# Minibinder variants against UPF0102 protein HMPREF9071_1484

The target was UPF0102 protein HMPREF9071_1484, from Flavobacteriales.

Target sequence: MAEHNDFGKESEEEAVLYLENLGYEILVRNFYWQSAEIDIIAKYNNILIIVEVKSRRSAYYGEPYSFVNPQKMKLLAKATNHYININNLDMEVRFDIISIIKNNTEHHLEHIEDAFYPF

Starting binder sequence: GLSRPELVRETNNRGWAALIDELERAVEEAKGASPARARELFASFRRSYDAHRALMRELRARM

Structure prediction before any mutation:
Amino acid sequence: MAEHNDFGKESEEEAVLYLENLGYEILVRNFYWQSAEIDIIAKYNNILIIVEVKSRRSAYYGEPYSFVNPQKMKLLAKATNHYININNLDMEVRFDIISIIKNNTEHHLEHIEDAFYPF
Amino acid sequence: GLSRPELVRETNNRGWAALIDELERAVEEAKGASPARARELFASFRRSYDAHRALMRELRARM
């Protein structure tokens, strides 16, 4: 239980460092609104980047997560709209996934830009 | 009246509100729908989403 939460937090830290190393500006972490959580909100080239971090200890059976999560997309879109409104932003929005696989034999990160769409 | 940046921001906010409404309806209708109908609902949403992004790119480019 606590070990899984620690693994998730470690993966989020890795994602933040990865994005910062590429020149992204991290604006907010763990933004909550109406039962939605956005893991990372970042800015890059005047685009607002909404990042979901997915971490796994096994790479053997990956799932195409971008095509089967329309409820998640709805929640993220609502939270994103709220963030935009409260900060009076006028920016293009992009939804990304950072997938991290880490175990005794593997450690790799995949950054999937423009990954969220409901089909 | 509203300045041009304010008008662009309001257009963006209205577009997002419409997209969220459409997505909420699509998610709800898909719960009892055939797989083919569900794909149609989300394909329609995707077209709306792409259209909004294209509109906003054009508006922001004009100054």
């Amino acid at each position: 239980m606590a070990e899984h939460n620690d693994f998730g937090k470690e993966s989020e830290e890795e994602a933040v460092l990865y994005l910062e190393n590429l020149g992204y500006e991290i604006l907010v972490r763990n933004f909550y609104w109406q039962s939605a959580e956005i893991d990372i909100i970042a800015k890059y080239n005047n685009i607002l980047i909404i990042v979901e971090v997915k971490s796994r200890r096994s790479a053997y059976y990956g799932e195409p997560y971008s095509f089967v999560n329309p409820q998640k997309m709805k929640l993220l879109a609502k939270a994103t709209n709220h963030y935009i409104n409260i900060n009076n932003l006028d920016m293009e929005v992009r939804f990304d996934i950072i997938s991290i696989i880490k175990n005794n034999t593997e450690h790799h990160l995949e950054h999937i830009e423009d990954a969220f769409y409901p089909f | 009246g509203l300045s041009r940046p304010e008008l662009v921001r309001e257009t963006n906010n209205r577009g997002w509100a419409a997209l969220i409404d459409e997505l909420e309806r699509a998610v709800e209708e898909a719960k009892g729908a055939s797989p083919a109908r569900a794909r149609e609902l989300f394909a329609s949403f995707r077209r709306s989403y792409d259209a909004h992004r294209a509109l906003m790119r054009e508006l922001r480019a004009r100054m």

All structures and changes in binding described here were predicted, not measured.

## Phe42 to Leu and Arg53 to Asp

The starting binder was the first template, meaning the best design so far. On its second helix, Phe42 rested against the target's Pro70 and Phe119, and Arg53 formed salt bridges with the target's Glu92 and Asp114.

With Leu and Asp in their places, interaction with the target was predicted to be strongly disfavored. No reliable pose emerged. Asp53 may have repelled the acidic patch, although the lost ring could also have mattered.

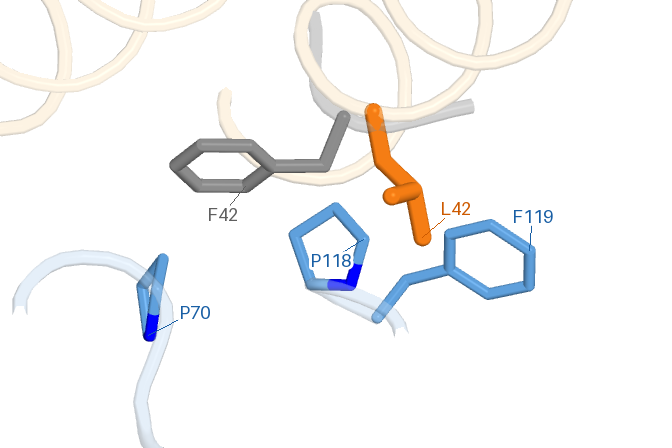
Phe42 to Leu, overlaid on the template's pose, with the old side chain in gray, the new one in orange, and target residues Pro70, Pro118 and Phe119 in blue. Only one of the repeated predictions is pictured each time, with dashes for its possible hydrogen bonds; the discussion ignores those that don't recur across predictions.

## Asn12 to Glu, Glu24 to Leu and Phe42 to Asp

The binder's Asn12 grazed the target's Met91, while Glu24 lay against target Lys74 and paired with target Lys78. Phe42 covered target Pro70 and Phe119.

Relative to the template, these mutations seemed in the model to disfavor complex formation greatly. The binder could not be placed with confidence. Losing a salt bridge and putting a charge against nonpolar rings were both plausible costs.

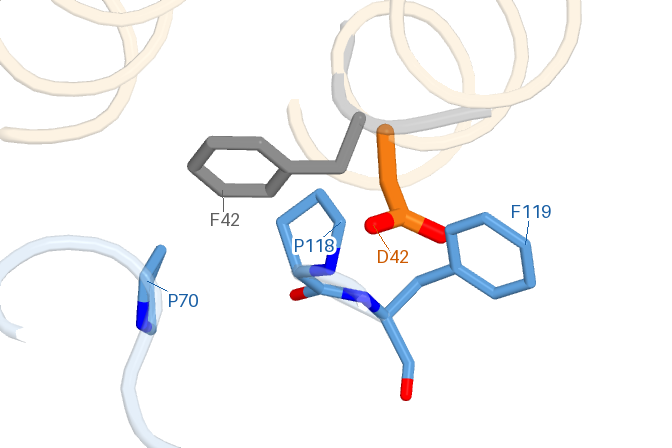
Phe42 to Asp, overlaid on the template's pose near target Pro70, Pro118 and Phe119.

## Ala43 to Phe, Arg46 to Val and Met56 to Tyr

On the binder's second helix, Ala43 brushed target Phe119, Arg46 leaned on target Tyr117, and Met56 had no consistent partner.

Carrying these mutations, the binder formed a far weaker predicted interaction than the template did. Without a dependable pose, crowding by the new rings could not be distinguished from loss of the arginine.

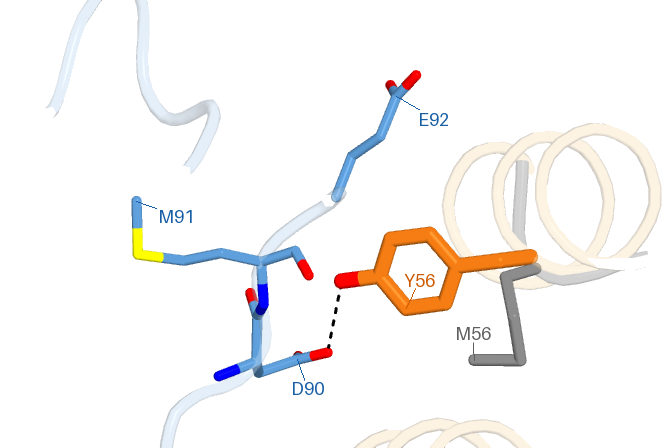
Met56 to Tyr, with target Asp90, Met91 and Glu92.

## Arg9 to Tyr, Leu23 to Lys and Phe42 to Tyr

On the binder's first helix, Arg9 touched the target's Asn88 and Leu89, and Leu23 the target's Met73 and Lys74. Phe42 met target Pro70 and Phe119.

When binding was computed, the result was a large loss relative to the template. No convincing complex was found. Lys23 next to the target's Lys74 may have been one liability, since like charges repel.

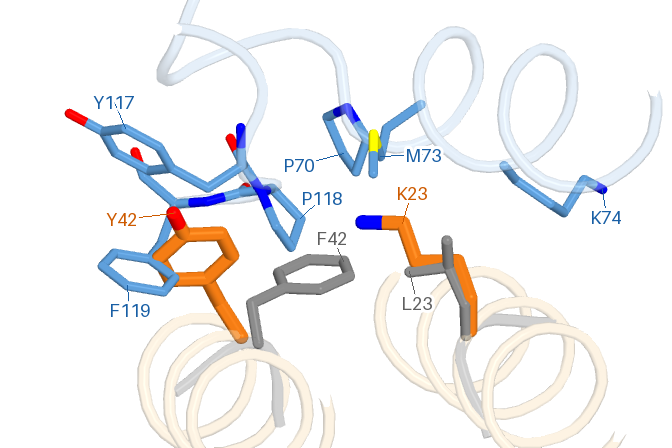
Leu23 to Lys and Phe42 to Tyr, overlaid on the template's pose near target Pro70, Met73, Lys74 and Phe119.

## Arg46 to Gly and Met56 to Ala

The binder's Arg46 lay on target Tyr117, whereas Met56 made no lasting contact.

This pair of truncations was worth a look, because it severely impaired predicted binding. The pose was left uncertain. Glycine removes the side chain and tends to destabilize helices, and either effect could have contributed.

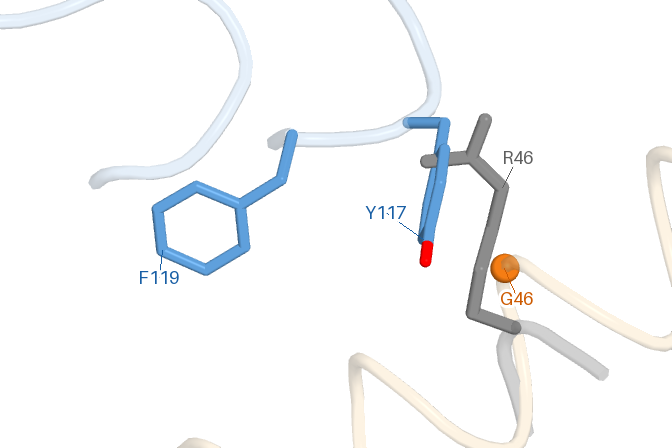
Arg46 to Gly, with target Tyr117 and Phe119.

## Val8 to Ala and Arg57 to Glu

The binder's Val8 only skimmed target Asp90, while Arg57 formed a salt bridge with target Glu92.

In this variant, interaction was expected to be heavily disfavored. No trustworthy pose resulted. The charge reversal was the likelier cause, as it would turn attraction to the target's Glu92 into repulsion.

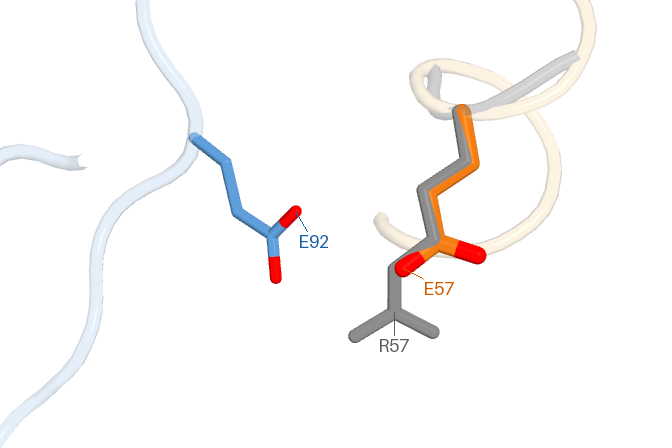
Arg57 to Glu, overlaid on the template's pose near target Glu92.

## Arg57 to Asp and Arg60 to Val

The binder's Arg57 paired with target Glu92. Arg60 lay along the same target loop, forming a salt bridge with its Asp90 and a hydrogen bond to its Met91 backbone.

Compared with the template, the mutations appeared to disfavor the modelled complex sharply. The binder found no clear placement, probably because this acidic loop needed positive partners.

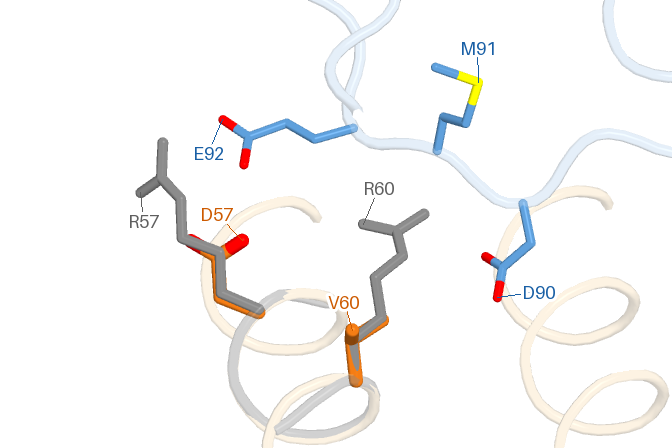
Arg60 to Val and Arg57 to Asp, overlaid on the template's pose near target Asp90, Met91 and Glu92.

## Tyr49 to Leu and Met56 to Gly

The binder's Tyr49 lightly touched Val93 and Phe95 on a target strand, and Met56 had no steady partner.

With Leu and Gly there, the predicted interaction roughly matched that of the template, which was kept. Leu49 grazed target Phe116, and Gly56 remained unengaged. Elsewhere, binder Arg46 gained a salt bridge with target Asp114, and binder Arg53 settled against target Glu92 and hydrogen-bonded to the target's Val93 backbone. These gains may have offset any small loss.

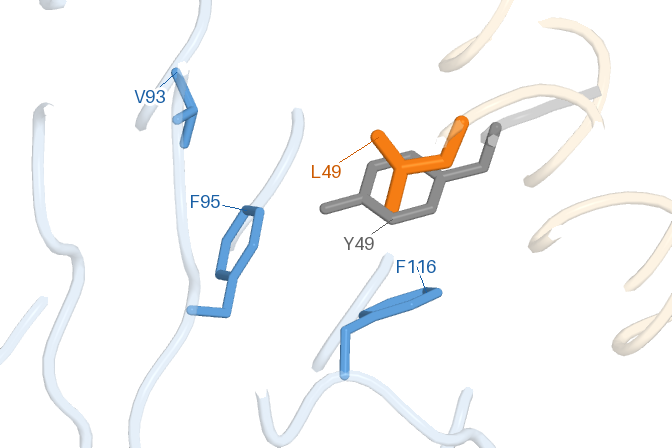
Tyr49 to Leu, with target Val93, Phe95 and Phe116.

## Trp16 to Leu and Arg53 to Asn

The binder's Trp16 sat against the target's Ala77, Val93 and Phe95, and Arg53 bridged the target's Glu92 and Asp114.

Computed binding showed a large gain, and this variant became the template. Leu16 touched target Ile84, and Asn53 rested on target Glu92. Binder Arg46 now paired with target Asp114, and binder Tyr49 hydrogen-bonded to the target's Val93 backbone. Hydrogen bonds from binder Asn13 to target Asn85 and from binder Arg60 to target Met91 disappeared. The smaller side chains may have let their neighbors fit better, but neither mutation was tested alone.

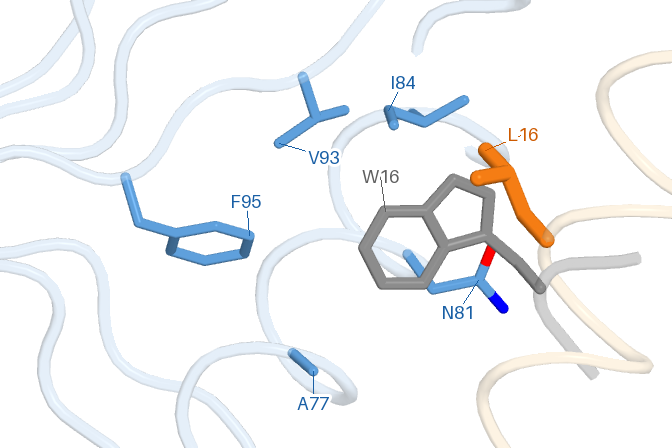
Trp16 to Leu, with target Ala77, Asn81, Ile84, Val93 and Phe95.

## Asn13 to Arg, Phe42 to Leu and Tyr49 to Gly

In the new template, Asn13 brushed the target's Ile84, Asn85 and Leu89. Phe42 met target Pro70 and Pro118, and Tyr49 bonded to the target's Val93 backbone.

Under these mutations, interaction was predicted to be strongly disfavored. The binder shifted, and none of the new residues held a steady contact. Binder Leu23 left target Met73, and binder Arg46 lost its hydrogen bond to the target's Phe116 backbone. Removing both rings probably unseated the second helix.

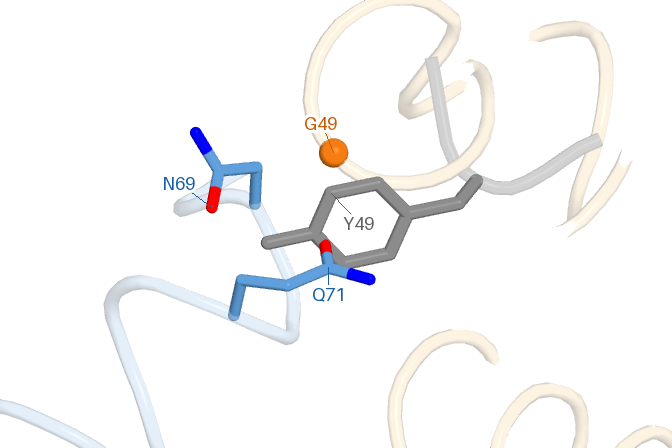
Tyr49 to Gly, with the template overlaid on the variant's pose near target Asn69 and Gln71.

## Leu23 to Trp, Arg39 to Leu and Arg46 to Asn

The binder's Leu23 contacted target Met73 and Lys74, and Arg39 grazed target Phe119. Arg46 held the target's Asp114 and Phe116 backbone.

Relative to the template, the mutations seemed to make the predicted complex much less favorable. No pose was credible. Tryptophan may have been too bulky against the target helix, and asparagine could not supply the salt bridge.

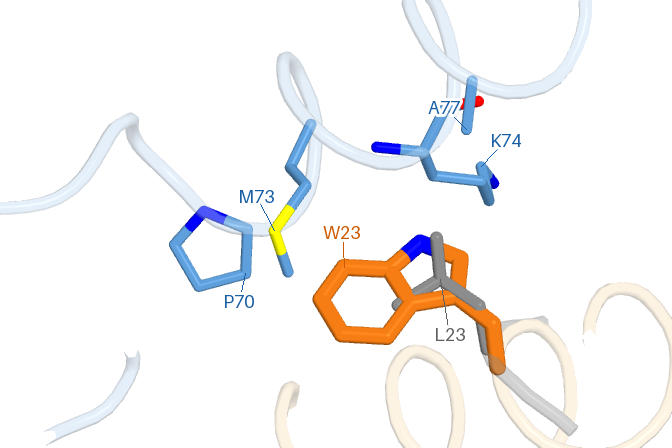
Leu23 to Trp, overlaid on the template's pose near target Pro70, Met73, Lys74 and Ala77.

## Val27 to Ile and Asn53 to Arg

The binder's Val27 rested on target Pro70, and Asn53 on target Glu92.

Carrying Ile and Arg instead, the binder formed a far weaker computed interaction than the template did. Yet Ile27 reached target Lys74 as well as Pro70, and Arg53 regained its salt bridges with target Glu92 and Asp114. The contacts did not explain the loss. Together with the earlier gain, however, the result suggested that position 53 preferred asparagine, and that added salt bridges need not help.

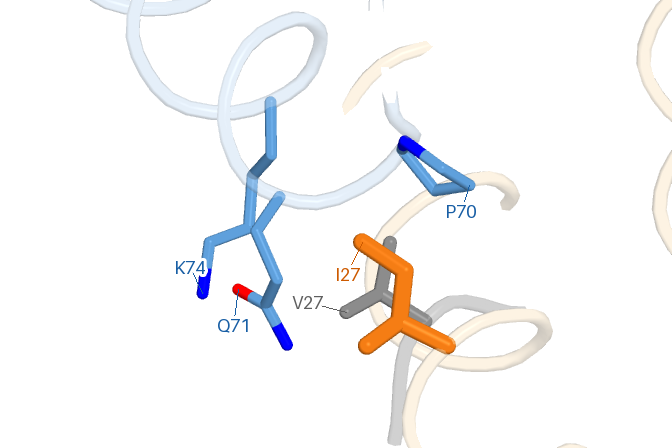
Val27 to Ile, with target Pro70, Gln71 and Lys74.

## Met56 to Asn and Arg60 to Asn

The binder's Met56 scarcely reached target Asp90, while Arg60 paired with that aspartate and lay against target Met91.

For this variant, modelled binding showed a large loss relative to the template. No well-defined pose remained. Short, neutral asparagine was probably a poor substitute for arginine beside the acidic loop.

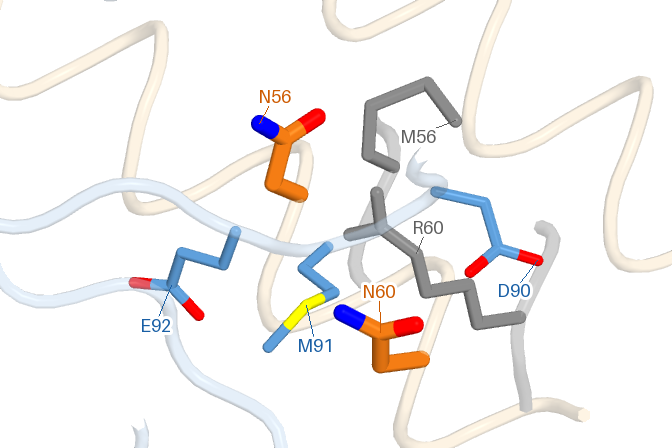
Arg60 to Asn and Met56 to Asn, with target Asp90, Met91 and Glu92.

## Leu16 to Arg and Arg46 to Glu

The binder's Leu16 touched target Ile84, and Arg46 engaged the target's Asp114 and Phe116 backbone.

These mutations merited attention because they impaired predicted binding. Arg16 lay against target Asn81 and Ile84 and hydrogen-bonded to target Asn81 and Asn85. Glu46 touched target Phe116 but kept neither polar interaction. Binder Asn12 gained a hydrogen bond to target Asp90, while binder Arg9 and Arg60 lost their packing against target Leu89 and Met91, respectively. A negative charge near target Asp114 may have outweighed the new hydrogen bonds.

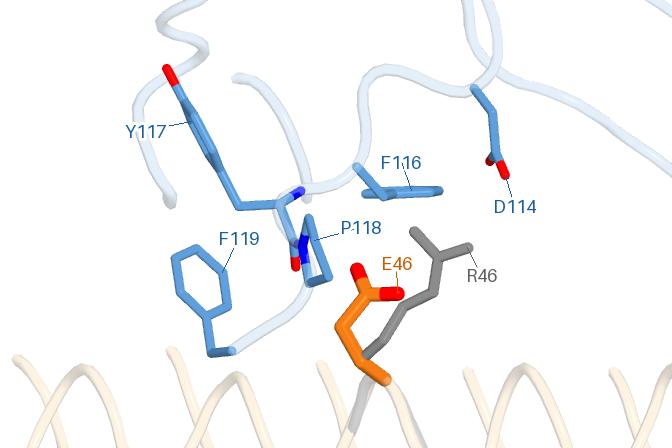
Arg46 to Glu, with target Asp114, Phe116, Tyr117, Pro118 and Phe119.

## Arg9 to Val, Val27 to Met and Arg60 to Ala

The binder's Arg9 ran along the target's Asn88, Leu89 and Asp90. Val27 met target Pro70, and Arg60 held target Asp90 and Met91.

With these mutations, interaction was expected to be greatly disfavored. The complex could not be modelled reliably. Shortening both arginines may have released the target loop, while the effect of Met27 remained unclear.

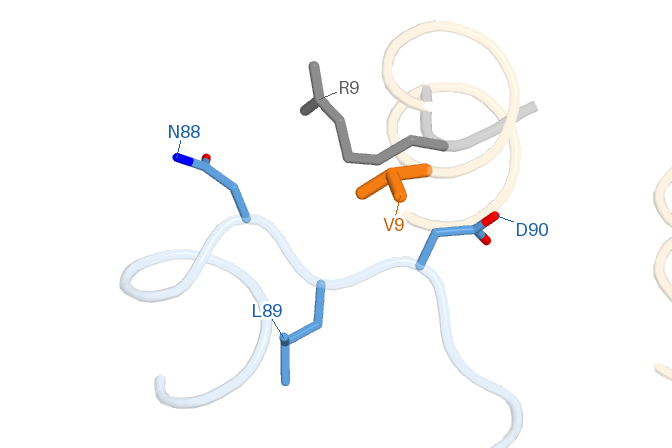
Arg9 to Val, overlaid on the template's pose near target Asn88, Leu89 and Asp90.

## Leu16 to Tyr and Asn53 to His

The binder's Leu16 lay against target Ile84, and Asn53 against target Glu92.

Relative to the template, the mutations seemed to disfavor complex formation in the prediction. Tyr16 touched target Val93 and hydrogen-bonded to its backbone, and His53 stayed on target Glu92. Binder Arg46 lost its bond to the target's Phe116 backbone, so the larger side chains may have disturbed the second helix's fit.

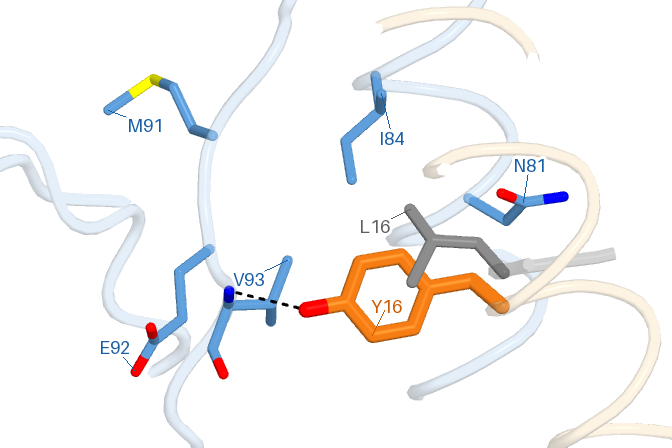
Leu16 to Tyr, with target Asn81, Ile84, Met91, Glu92 and Val93.

## Asn13 to Arg, Leu16 to Trp and Ile20 to Val

Along the binder's first helix, Asn13 skimmed the target's Ile84, Asn85 and Leu89. Leu16 touched target Ile84, and Ile20 met the target's Ala77, Lys78 and Asn81.

Carrying these mutations, the binder formed a stronger predicted interaction and became the template. Arg13 lay on target Asn85 and hydrogen-bonded to target Asn88. Trp16 spanned the target's Ala77, Thr80, Asn81, Ile84, Val93 and Phe95, and Val20 kept the isoleucine's partners. Binder Asn12 engaged target Leu89 and Asp90, and binder Tyr49 reached target Phe95, although binder Arg9 left target Leu89.

The indole probably filled the space between the target's helix and strand better than leucine had, perhaps helped by the smaller Val20, but the contributions could not be separated.

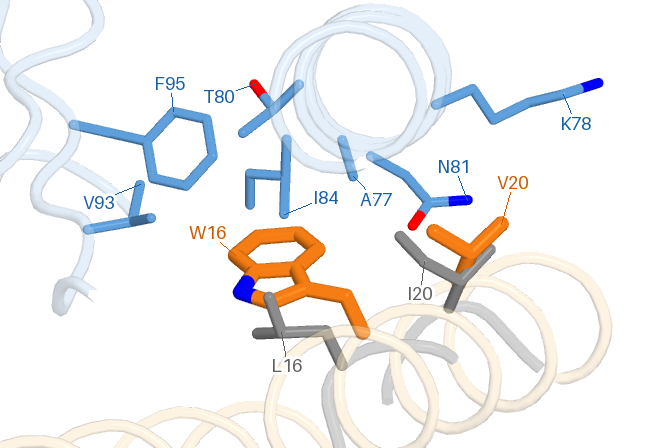
Leu16 to Trp and Ile20 to Val, with target Ala77, Lys78, Thr80, Asn81, Ile84, Val93 and Phe95.

## Val27 to Ile, Tyr49 to Leu and Met56 to Leu

In this template, Val27 touched target Pro70 and Lys74, and Met56 touched target Asp90. Tyr49 bonded to the target's Val93 backbone and leaned on its Phe95.

When binding was computed, the result was approximate parity, and the template stayed. Ile27 kept the same partners, Leu49 retained only target Phe95, and Leu56 merely brushed the acidic loop. Binder Arg60 lost a hydrogen bond to target Asn46 and its packing against target Asp90. Nonpolar contact apparently sufficed at position 49. The tolerance of Ile27 here also pointed to Arg53 as the likelier problem when those two were combined.

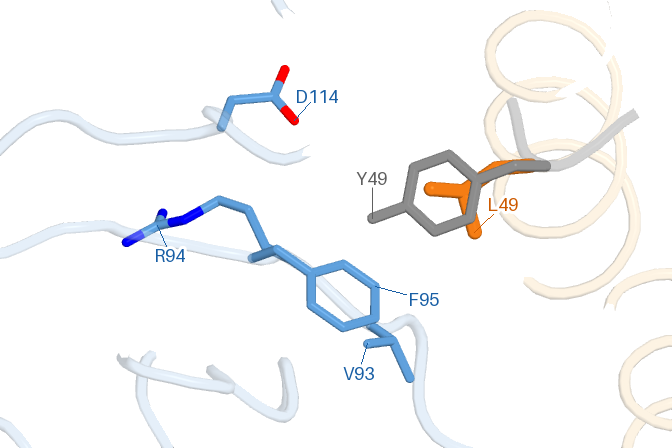
Tyr49 to Leu, with target Val93, Arg94, Phe95 and Asp114.

## Ala17 to His and Phe42 to Ile

The binder's Ala17 grazed target Asn81, and Phe42 rested on target Pro70.

This variant was instructive because it impaired predicted binding. His17 still only grazed target Asn81, while Ile42 contacted target Pro118 and Phe119 instead of Pro70. Aromatic rings stack well on proline, and a branched side chain probably could not reproduce that fit.

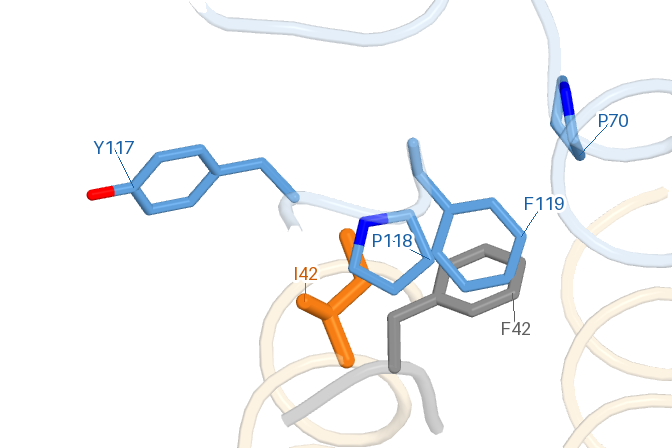
Phe42 to Ile, with target Pro70, Tyr117, Pro118 and Phe119.

## The best design and what the target wants

The best design differed from the start by Asn13 to Arg, Ile20 to Val and Arg53 to Asn, with Trp16 restored. It was predicted to bind far better than the start, through a confidently modelled interface.

Final binder sequence: GLSRPELVRETNRRGWAALVDELERAVEEAKGASPARARELFASFRRSYDAHNALMRELRARM

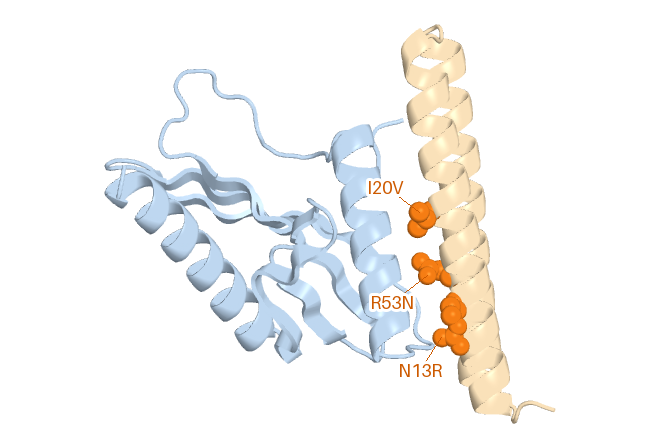
The whole final complex, with the target in pale blue, the binder in pale orange, and side chains that differ from the start as orange spheres.

Because mutations were always combined, preferences at single positions were inferred. On the binder's first helix, the predictions favored Trp16 between the target's helix and strand, accompanied by Arg13 and a compact Val20. Modest nonpolar residues at positions 23 and 27 covered target Lys74 and Pro70, while binder Glu24 paired with target Lys78.

On the second helix, they favored Phe42 against target Pro70, tyrosine or leucine at position 49, and a small, neutral Asn53 beside the target's Glu92 and Val93 backbone. Binder arginines at positions 46, 57 and 60 complemented the target's Asp114, Glu92 and Asp90, respectively. Position 56 appeared more tolerant.

The predictions argued against removing those arginines or reversing their charge, replacing Phe42, putting lysine or tryptophan at position 23, cutting position 49 back to glycine, and using arginine, aspartate or histidine at position 53.